# Nanobody variants against corynebacterial integration host factor

The target is integration host factor, actinobacterial type, from Corynebacterium; the sequence may cover one domain of it. The binder is a nanobody. Both chains are numbered sequentially as shown, not by an antibody scheme.

Target: MALPTLTPGQRKAALDAAHATRTARAQIKRNLKAGTLDPAQVLCSRGDKNIGGITVVQFIAALPRYGRARAKNICTELGIDPGKHLRALGDIQAFRLAHRITPTNKEN

Starting binder: QVQLVESGGALVQPGGSLRLSCAASGFISSGSLIRWYRQAPGKEREWVAGMLYKPNSTSYEDSVKGRFTISRDDARNTVYLQMNSLKPEDTAVYYCNVVNNRSYWGQGTQVTVSS

Here is the predicted structure of the unmutated complex.
Amino acid sequence: MALPTLTPGQRKAALDAAHATRTARAQIKRNLKAGTLDPAQVLCSRGDKNIGGITVVQFIAALPRYGRARAKNICTELGIDPGKHLRALGDIQAFRLAHRITPTNKEN
Amino acid sequence: QVQLVESGGALVQPGGSLRLSCAASGFISSGSLIRWYRQAPGKEREWVAGMLYKPNSTSYEDSVKGRFTISRDDARNTVYLQMNSLKPEDTAVYYCNVVNNRSYWGQGTQVTVSS
Repeated sequence: MALPTLTPGQRKAALDAAHATRTARAQIKRNLKAGTLDPAQVLCSRGDKNIGGITVVQFIAALPRYGRARAKNICTELGIDPGKHLRALGDIQAFRLAHRITPTNKEN
Repeated sequence: QVQLVESGGALVQPGGSLRLSCAASGFISSGSLIRWYRQAPGKEREWVAGMLYKPNSTSYEDSVKGRFTISRDDARNTVYLQMNSLKPEDTAVYYCNVVNNRSYWGQGTQVTVSS
């Protein structure tokens, strides 16, 4: 079933919103990579429209020293679909992910 | 900067209960990861219990599930670990860990479960 036809103004607004969302998510990922945005904070805010649309594999792969391969391995370890959106994580899954990606401080 | 001080560790008999406290000297923000670890002599530090703080999500290592409860008292800026039905295998130094922008650790409190 096709979506209802949008007016030209509605289509432009939708495109602008999509661009804004893409830009916001790119910035979130950059901040995670730089270590300036706390991963636990992101997981606790997974209901936010910009954060919630990021997939679990994208989230992990954005972290310092994590690549896509390591991110997929972590998803397998935790039993989480790598394509699952952050907003779809349950509370226990969110904790397990936060715990797994946060070092158990062996050395400072 | 957050400083953490654990307390409440003691010598108790098997089956006893203890409540460990982790007093924080600084603000623990929403979105923090809070964890309890323990380390027995000659062993590696192991995770025991944890929570994401607000919205709260808790999880426990299998051997303590149903016996230990992690919680937080916002008014006292303190994290607790309630330990019930203690066993000799629970003997360890217990450490509090709080992570938000940085990882903070306390110096630990000794729990000894022995007849």

All structures and binding outcomes below were computed by a model; none was measured in the laboratory.

1. Tried proline 55 to serine in CDR2 of the starting design, the first baseline; binding to the target dropped, per the model. Pro55 had packed against the target's Cys44, while Ser55 found no steady partner. The pose also shifted: Gly31 lost its backbone pairing with target Gln41, Tyr37 its hydrogen bond to target Thr104, and Leu52 its packing on Cys44. Small, polar serine probably offered Cys44 less nonpolar contact. The baseline was unchanged.

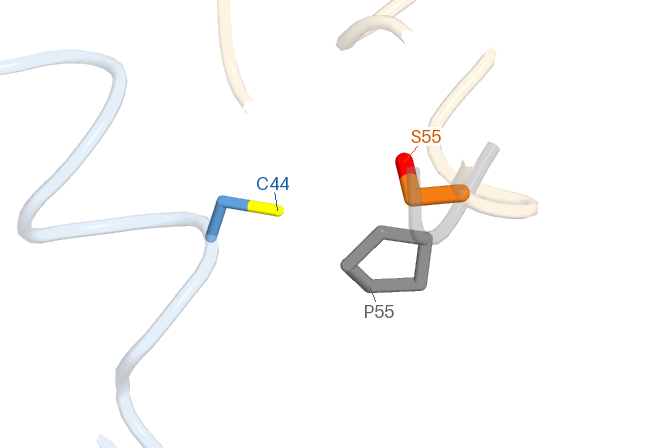
Close-up of proline 55 to serine, with the old side chain in gray, the new one in orange and the target's Cys44 in blue. These views use one predicted model apiece and draw its polar contacts as dashes; only those that persist from model to model count as bonds in the text.

2. With serine 29 to leucine (CDR1), tyrosine 53 to tryptophan and proline 55 to serine (both CDR2), and asparagine 100 to arginine (CDR3), the binder's predicted affinity for the target held about steady. Leu29 was as free of target contacts as Ser29, and Trp53 grazed Cys44 much as Tyr53 had. Ser55 now hydrogen-bonded to target Asp91, and the neighboring Asn101 gained a hydrogen bond to the backbone of target Asp38. Arg100 made only light contact with Asp38 and Gln41. These polar gains may have offset the loss of Pro55 from Cys44, but the replacements were not separated. The baseline stayed as it was.

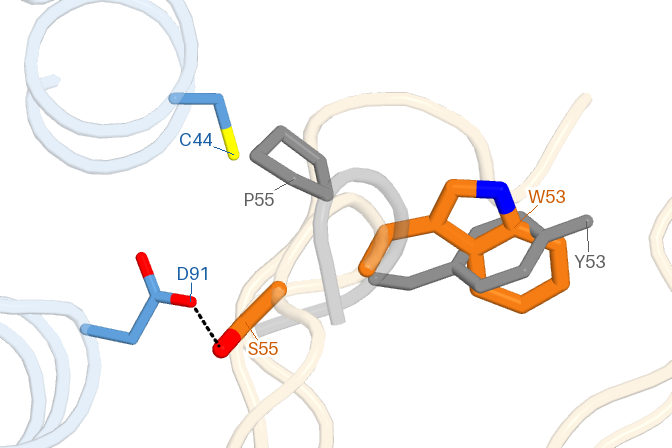
Close-up of proline 55 to serine and tyrosine 53 to tryptophan, with the target's Cys44 and Asp91.

3. Predicted binding change for glycine 31 to leucine and arginine 35 to asparagine (CDR1) with glycine 50 to valine and methionine 51 to glutamate (CDR2): a large decrease. In the baseline, Arg35 packed on target His99 and Thr102 and hydrogen-bonded to His99 and to the backbone of Thr102 and Pro103. Gly31 paired with Gln41, and residues 50 and 51 lightly touched Phe95. The model could not place the variant reliably, so it had no new contacts to compare. Losing arginine's long, charged side chain is a likely contributor, though four replacements came together. The baseline was kept.

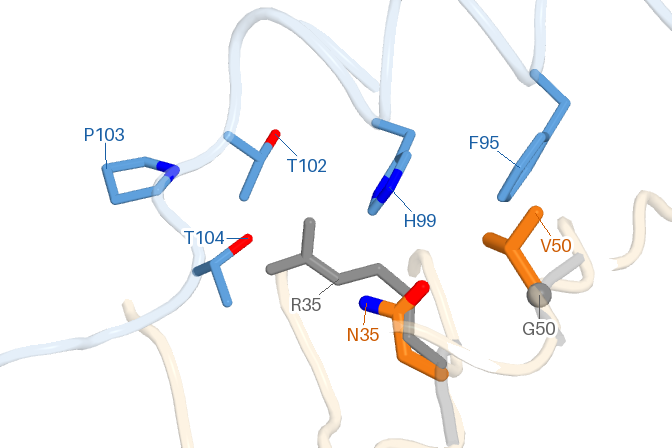
Close-up of arginine 35 to asparagine and glycine 50 to valine, the variant laid onto the earlier design's pose, with the target's Phe95, His99, Thr102, Pro103 and Thr104.

4. Swapped into the baseline, glycine 50 to serine in CDR2 was predicted to leave binding to the target about the same. Gly50 had only brushed target Phe95; Ser50 packed on it, in a different pose. Serine is small, which may be why the site accommodated it, but the extra contact brought no predicted gain. The baseline did not change.

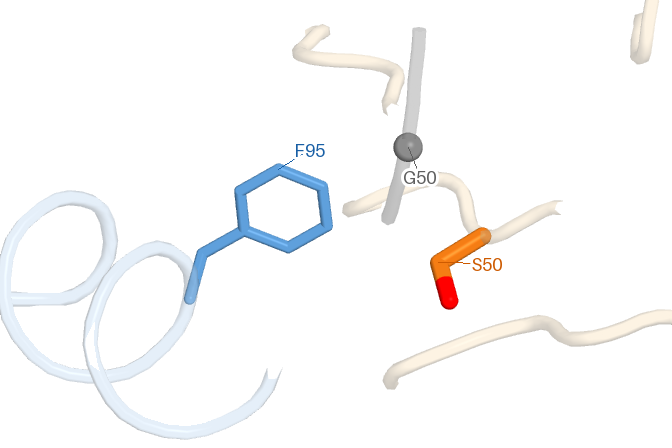
Close-up of glycine 50 to serine, with the target's Phe95.

5. The binder bearing leucine 33 to tryptophan in CDR1 was predicted to engage the target less tightly than the baseline did. Leu33 had packed on target Phe95, Ala98 and Thr102. Trp33 gave up Thr102 but spread over Ala40, Leu43, Cys44, Ala94, Phe95 and Ala98, and the pose changed. The broader nonpolar contact evidently did not compensate; the large ring system was perhaps too bulky for the original arrangement. The baseline was retained.

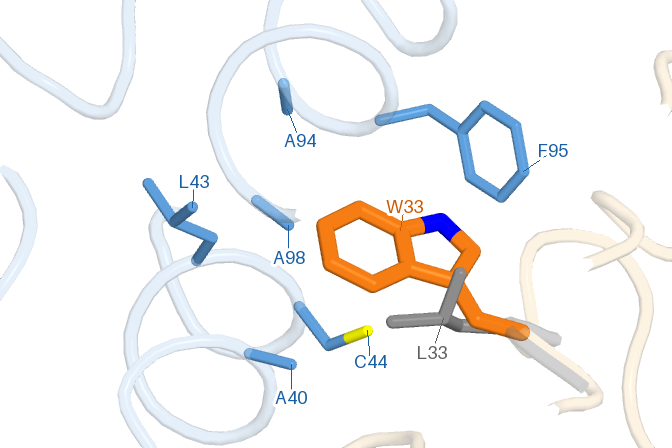
Close-up of leucine 33 to tryptophan, the old binder laid onto the new pose, with the target's Ala40, Leu43, Cys44, Ala94, Phe95 and Ala98.

6. Once leucine 33 was changed to valine, the binder was predicted to grip the target far more loosely than the baseline did. The same CDR1 position, which had packed on Phe95, Ala98 and Thr102, no longer had a dependable modelled placement. Valine is also nonpolar but smaller, so it probably filled less of the space beside these target residues. The baseline remained in place.

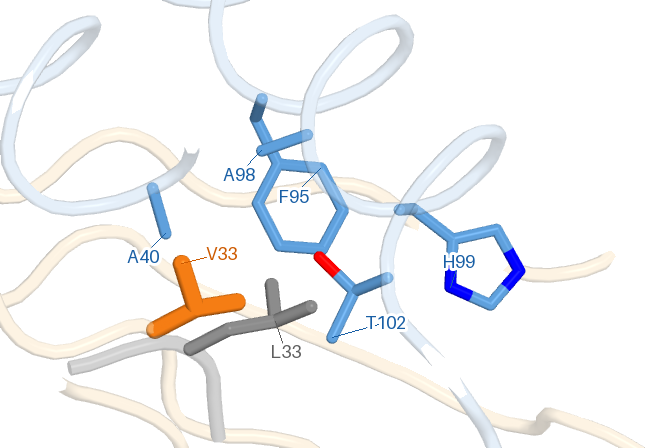
Close-up of leucine 33 to valine, with the target's Ala40, Phe95, Ala98, His99 and Thr102.

7. Tried asparagine 56 to arginine with threonine 58 to glycine, both in CDR2; binding to the target rose, per the model. Asn56 had lightly touched target Asp91, and Arg56 had no steady contact; residue 58 grazed Ile92 before and after. The gains lay nearby: Arg35 packed on Phe95, Pro55 packed on Asp91, and Ser57 added a hydrogen bond to Asp91. Placing a positive charge in the neighborhood of acidic Asp91 may have helped, but the two replacements were not tested apart. This variant became the baseline.

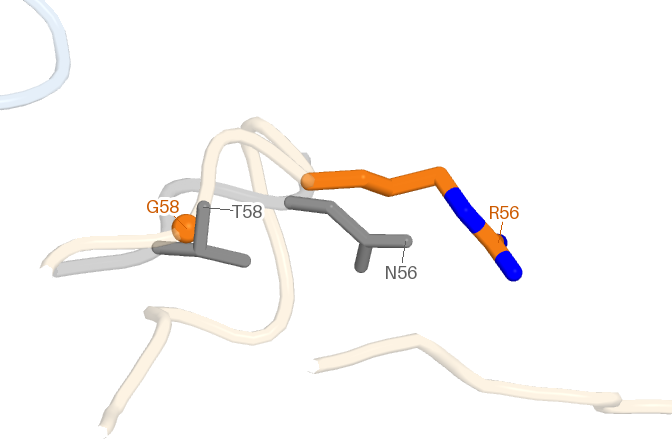
Close-up of threonine 58 to glycine and asparagine 56 to arginine, with no target residue close enough to be drawn.

8. With serine 32 to threonine and arginine 35 to glycine in CDR1, and glycine 50 to methionine and tyrosine 53 to arginine in CDR2, the binder's affinity for the target was predicted to fall sharply. Arg35 had packed on Phe95, His99 and Thr102 and hydrogen-bonded to His99 and to the backbone of Thr102 and Pro103; the other three positions made only light contacts. No reliable pose emerged. Glycine has no side chain to replace arginine's contacts, a probable but unisolated cause. The baseline carried on unchanged.

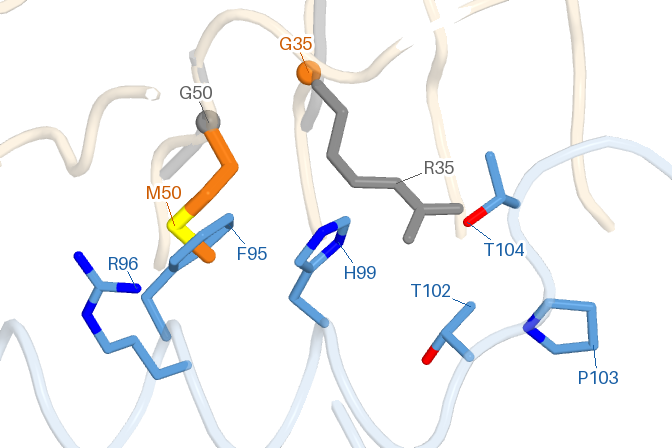
Close-up of arginine 35 to glycine and glycine 50 to methionine, the variant laid onto the earlier design's pose, with the target's Phe95, Arg96, His99, Thr102, Pro103 and Thr104.

9. Predicted binding change for arginine 35 to glutamine, made alone in CDR1: a large decrease. The baseline arginine held Phe95, His99 and Thr102 by packing and added hydrogen bonds to His99 and the backbone of Thr102 and Pro103. With glutamine, the model gave no trustworthy arrangement. Glutamine can still hydrogen-bond, but it is shorter and uncharged, which suggests that polarity alone was not enough here. The baseline was left alone.

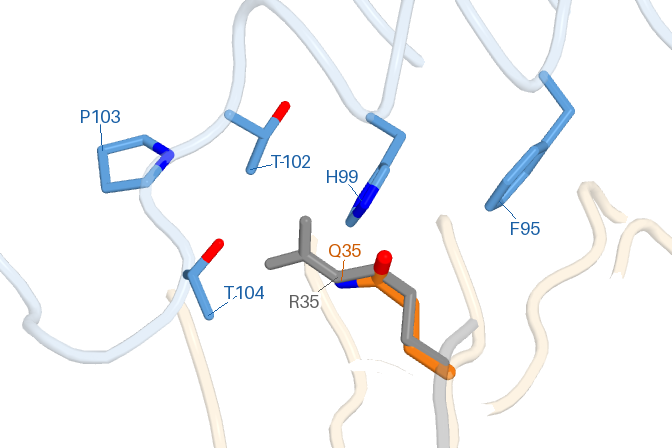
Close-up of arginine 35 to glutamine, the variant laid onto the earlier design's pose, with the target's Phe95, His99, Thr102, Pro103 and Thr104.

10. Swapped into the baseline, glycine 31 to glutamine in CDR1 was predicted to impair binding to the target. Gly31 had joined target Gln41 backbone to backbone. Gln31 lost that pairing, though it packed on Gln41 and Cys44 and hydrogen-bonded to Ser45. The new side-chain contacts apparently did not make up for the lost backbone pairing. The baseline stood.

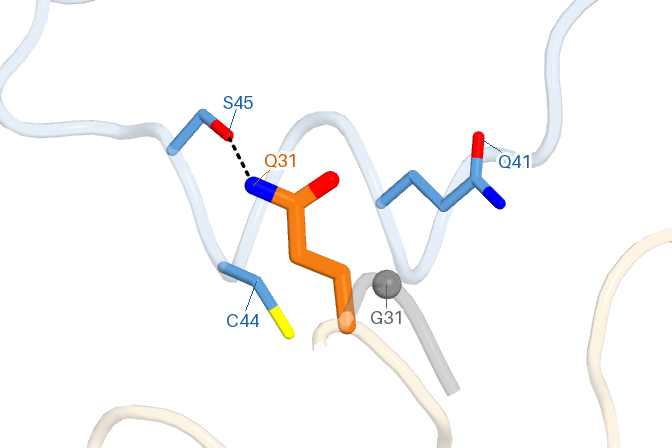
Close-up of glycine 31 to glutamine, with the target's Gln41, Cys44 and Ser45.

11. The binder bearing isoleucine 34 to valine and arginine 35 to tyrosine, neighbors in CDR1, was predicted to engage the target far less tightly than the baseline did. Ile34 had only skimmed Phe95, whereas Arg35 carried the packing and hydrogen bonds to the His99 to Pro103 stretch. The variant had no dependable pose. Tyrosine is large and can hydrogen-bond but lacks arginine's charge, which may account for much of the loss, although the pair was tested together. The baseline was not replaced.

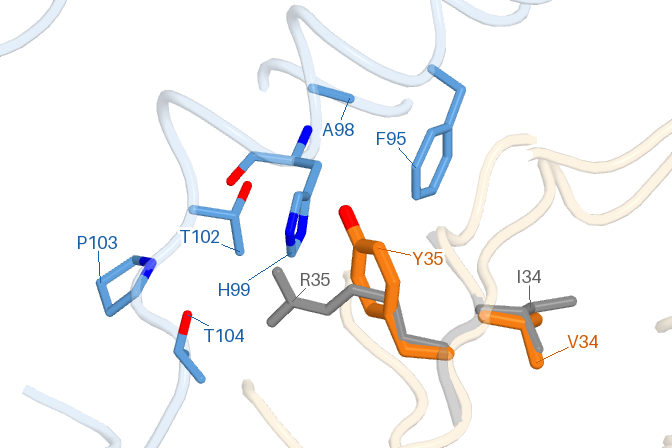
Close-up of arginine 35 to tyrosine and isoleucine 34 to valine, the variant laid onto the earlier design's pose, with the target's Phe95, Ala98, His99, Thr102, Pro103 and Thr104.

12. Once glycine 31 was changed to asparagine, serine 32 to glutamine and arginine 35 to phenylalanine in CDR1, and glycine 58 to aspartate in CDR2, the binder was predicted to grip the target far more loosely than the baseline did. The baseline had Gly31 paired with Gln41, Arg35 bonded to His99, Thr102 and Pro103, and light contacts at 32 and 58. No reliable pose replaced them. Phenylalanine cannot form arginine's side-chain hydrogen bonds, a likely part of the loss, but the four effects cannot be separated. The baseline was kept.

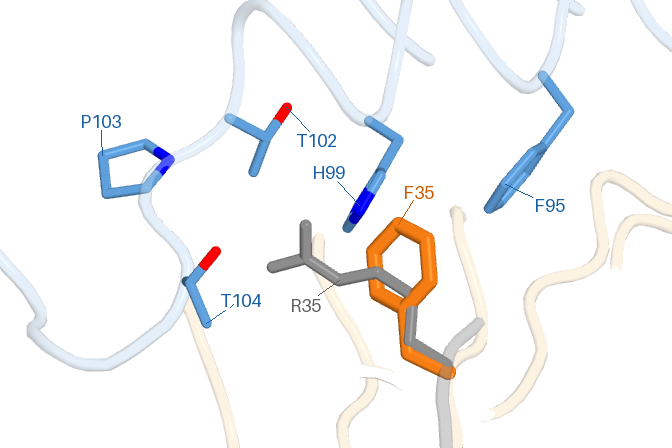
Close-up of arginine 35 to phenylalanine, the variant laid onto the earlier design's pose, with the target's Phe95, His99, Thr102, Pro103 and Thr104.

13. Tried proline 55 to aspartate with serine 59 to aspartate, both in CDR2; binding to the target dropped sharply, per the model. Pro55 had packed on Asp91, but Asp55 only grazed Ile92. Asp59 kept Ser59's packing on Phe95, added His99 and formed a salt bridge with target Arg96, all in a different pose. Repulsion between Asp55 and acidic Asp91 may have outweighed the salt bridge, though the pair was not split. The baseline stayed.

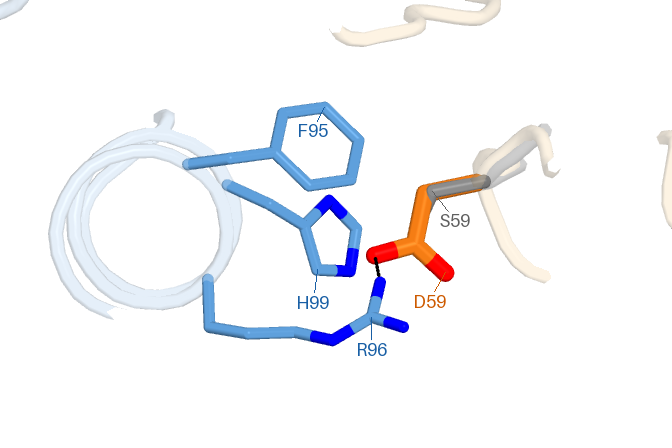
Close-up of serine 59 to aspartate, the old binder laid onto the new pose, with the target's Phe95, Arg96 and His99.

14. With isoleucine 34 to leucine (CDR1), proline 55 to serine (CDR2), and asparagine 100 to lysine and serine 103 to glutamine (both CDR3), the binder's affinity for the target was predicted to rise. Residues 34 and 100 kept their light contacts with Phe95 and Asp38, and Ser55 packed on Asp91 as Pro55 had. Ser103 had met target Glu107; Gln103 instead packed on Asn105 and hydrogen-bonded to the backbone of target Pro103 and Asn105. The backbones of Arg56 and Asn101 gained hydrogen bonds to Asp91 and Asp38. Against this, Arg35 lost its packing on Thr102 and its bond to Pro103, and Ser57 its bond to Asp91. Glutamine's longer polar side chain may have helped, but no single replacement can be credited. This variant became the baseline.

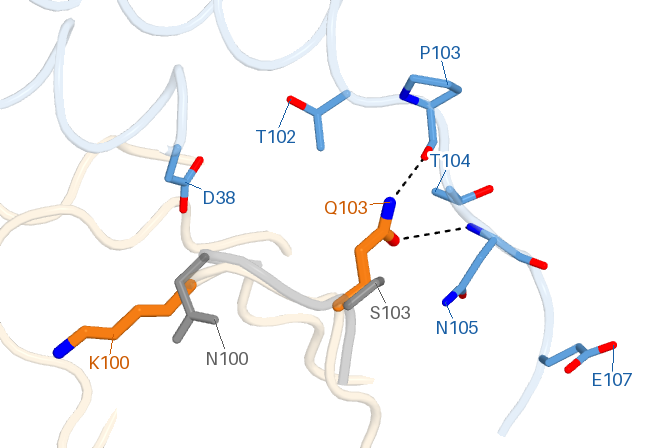
Close-up of serine 103 to glutamine and asparagine 100 to lysine, with the target's Asp38, Thr102, Pro103, Thr104, Asn105 and Glu107.

15. Predicted binding change for serine 29 to leucine, made alone in CDR1: an increase. Neither side chain had a steady target contact. The only new feature was framework Arg45 lying near target Lys106, a pairing of like charges that would not be expected to help. The contacts therefore do not explain the gain. This variant became the baseline.

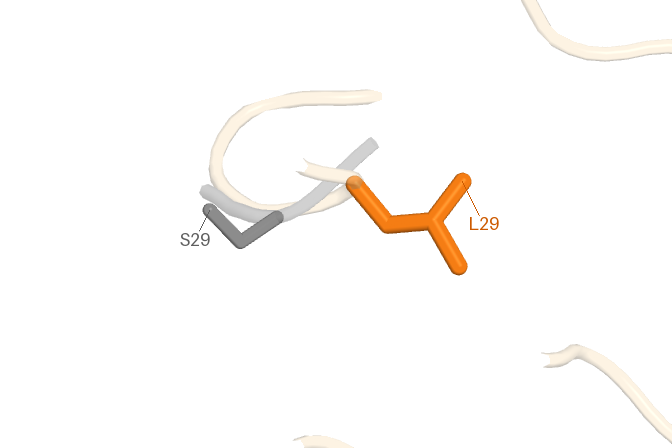
Close-up of serine 29 to leucine, with no target residue close enough to be drawn.

16. Swapped into the baseline, leucine 33 to aspartate in CDR1 was predicted to impair binding to the target severely. Leu33 had packed on Phe95, Ala98 and Thr102; with Asp33 the model found no dependable pose. A negative charge is probably poorly suited to a spot lined largely by nonpolar side chains. The baseline was unchanged.

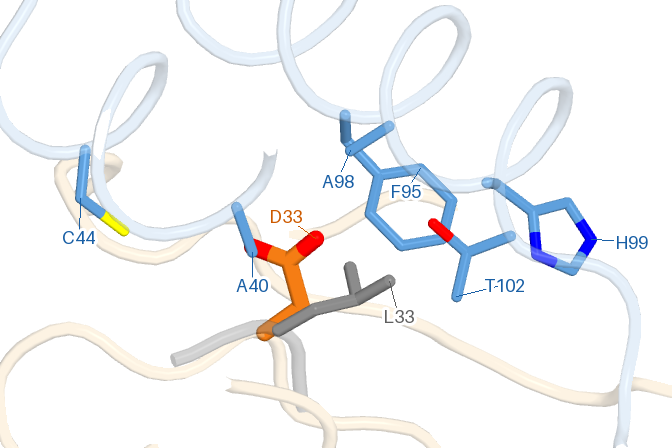
Close-up of leucine 33 to aspartate, the variant laid onto the earlier design's pose, with the target's Ala40, Cys44, Phe95, Ala98, His99 and Thr102.

17. The binder bearing glycine 50 to isoleucine in CDR2 was predicted to engage the target far less tightly than the baseline did. Gly50 had lightly touched Phe95, and no reliable pose was found for the variant. Isoleucine is much larger than glycine or the tolerated serine, so crowding is a plausible cause. The baseline held.

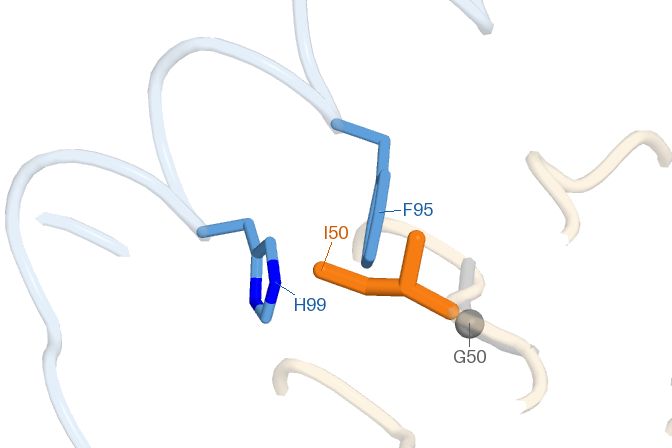
Close-up of glycine 50 to isoleucine, the variant laid onto the earlier design's pose, with the target's Phe95 and His99.

The best design overall was variant 15, which was predicted to bind far better than the starting design.

Final binder: QVQLVESGGALVQPGGSLRLSCAASGFILSGSLLRWYRQAPGKEREWVAGMLYKSRSGSYEDSVKGRFTISRDDARNTVYLQMNSLKPEDTAVYYCNVVKNRQYWGQGTQVTVSS

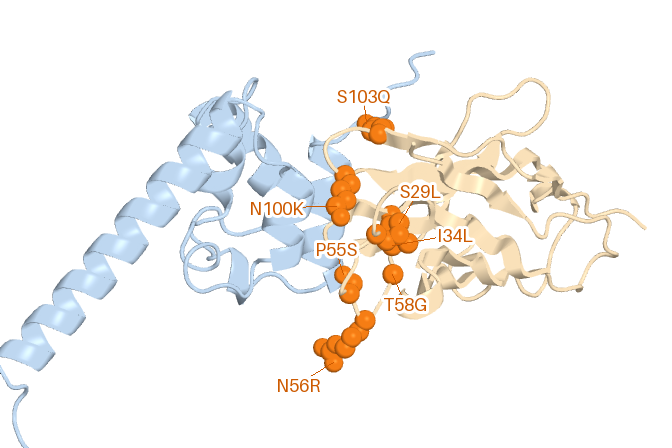
The whole final complex, with the target in pale blue, the binder in pale orange and the side chains that differ from the start as orange spheres.

**What this target wants from a binder**

The predictions favor a nonpolar, mid-sized side chain at position 33, against the target's Phe95, Ala98 and Thr102. Leucine outperformed tryptophan, valine and aspartate there, each tested alone. They also favor arginine at 35, facing Phe95, His99 and Thr102. Glutamine alone brought a large predicted loss, and every combination that removed the arginine fared equally badly.

Position 50, beside Phe95, should stay small: serine was tolerated, isoleucine was not, and valine and methionine appeared only in combinations with large predicted losses. Glycine is the safer choice at 31, where its backbone paired with Gln41 in the starting design and glutamine weakened predicted binding.

Near Asp91, the predictions argue against adding acid at 55, although aspartate was tried there only alongside another replacement. Serine at 55 depended on context, being worse alone in the starting design but part of a later improvement. Arginine 56 with glycine 58, and glutamine 103 near the target's Pro103 and Asn105, came with gains as parts of combinations, so their separate value is unknown. Leucine 29 helped on its own for reasons the contacts do not show.

Leu52 packed on the Cys44 and Phe95 region, Trp47 on Phe95 and His99, and Tyr37 and Trp105 near Thr104. None of these was replaced, so keeping them is sensible but untested.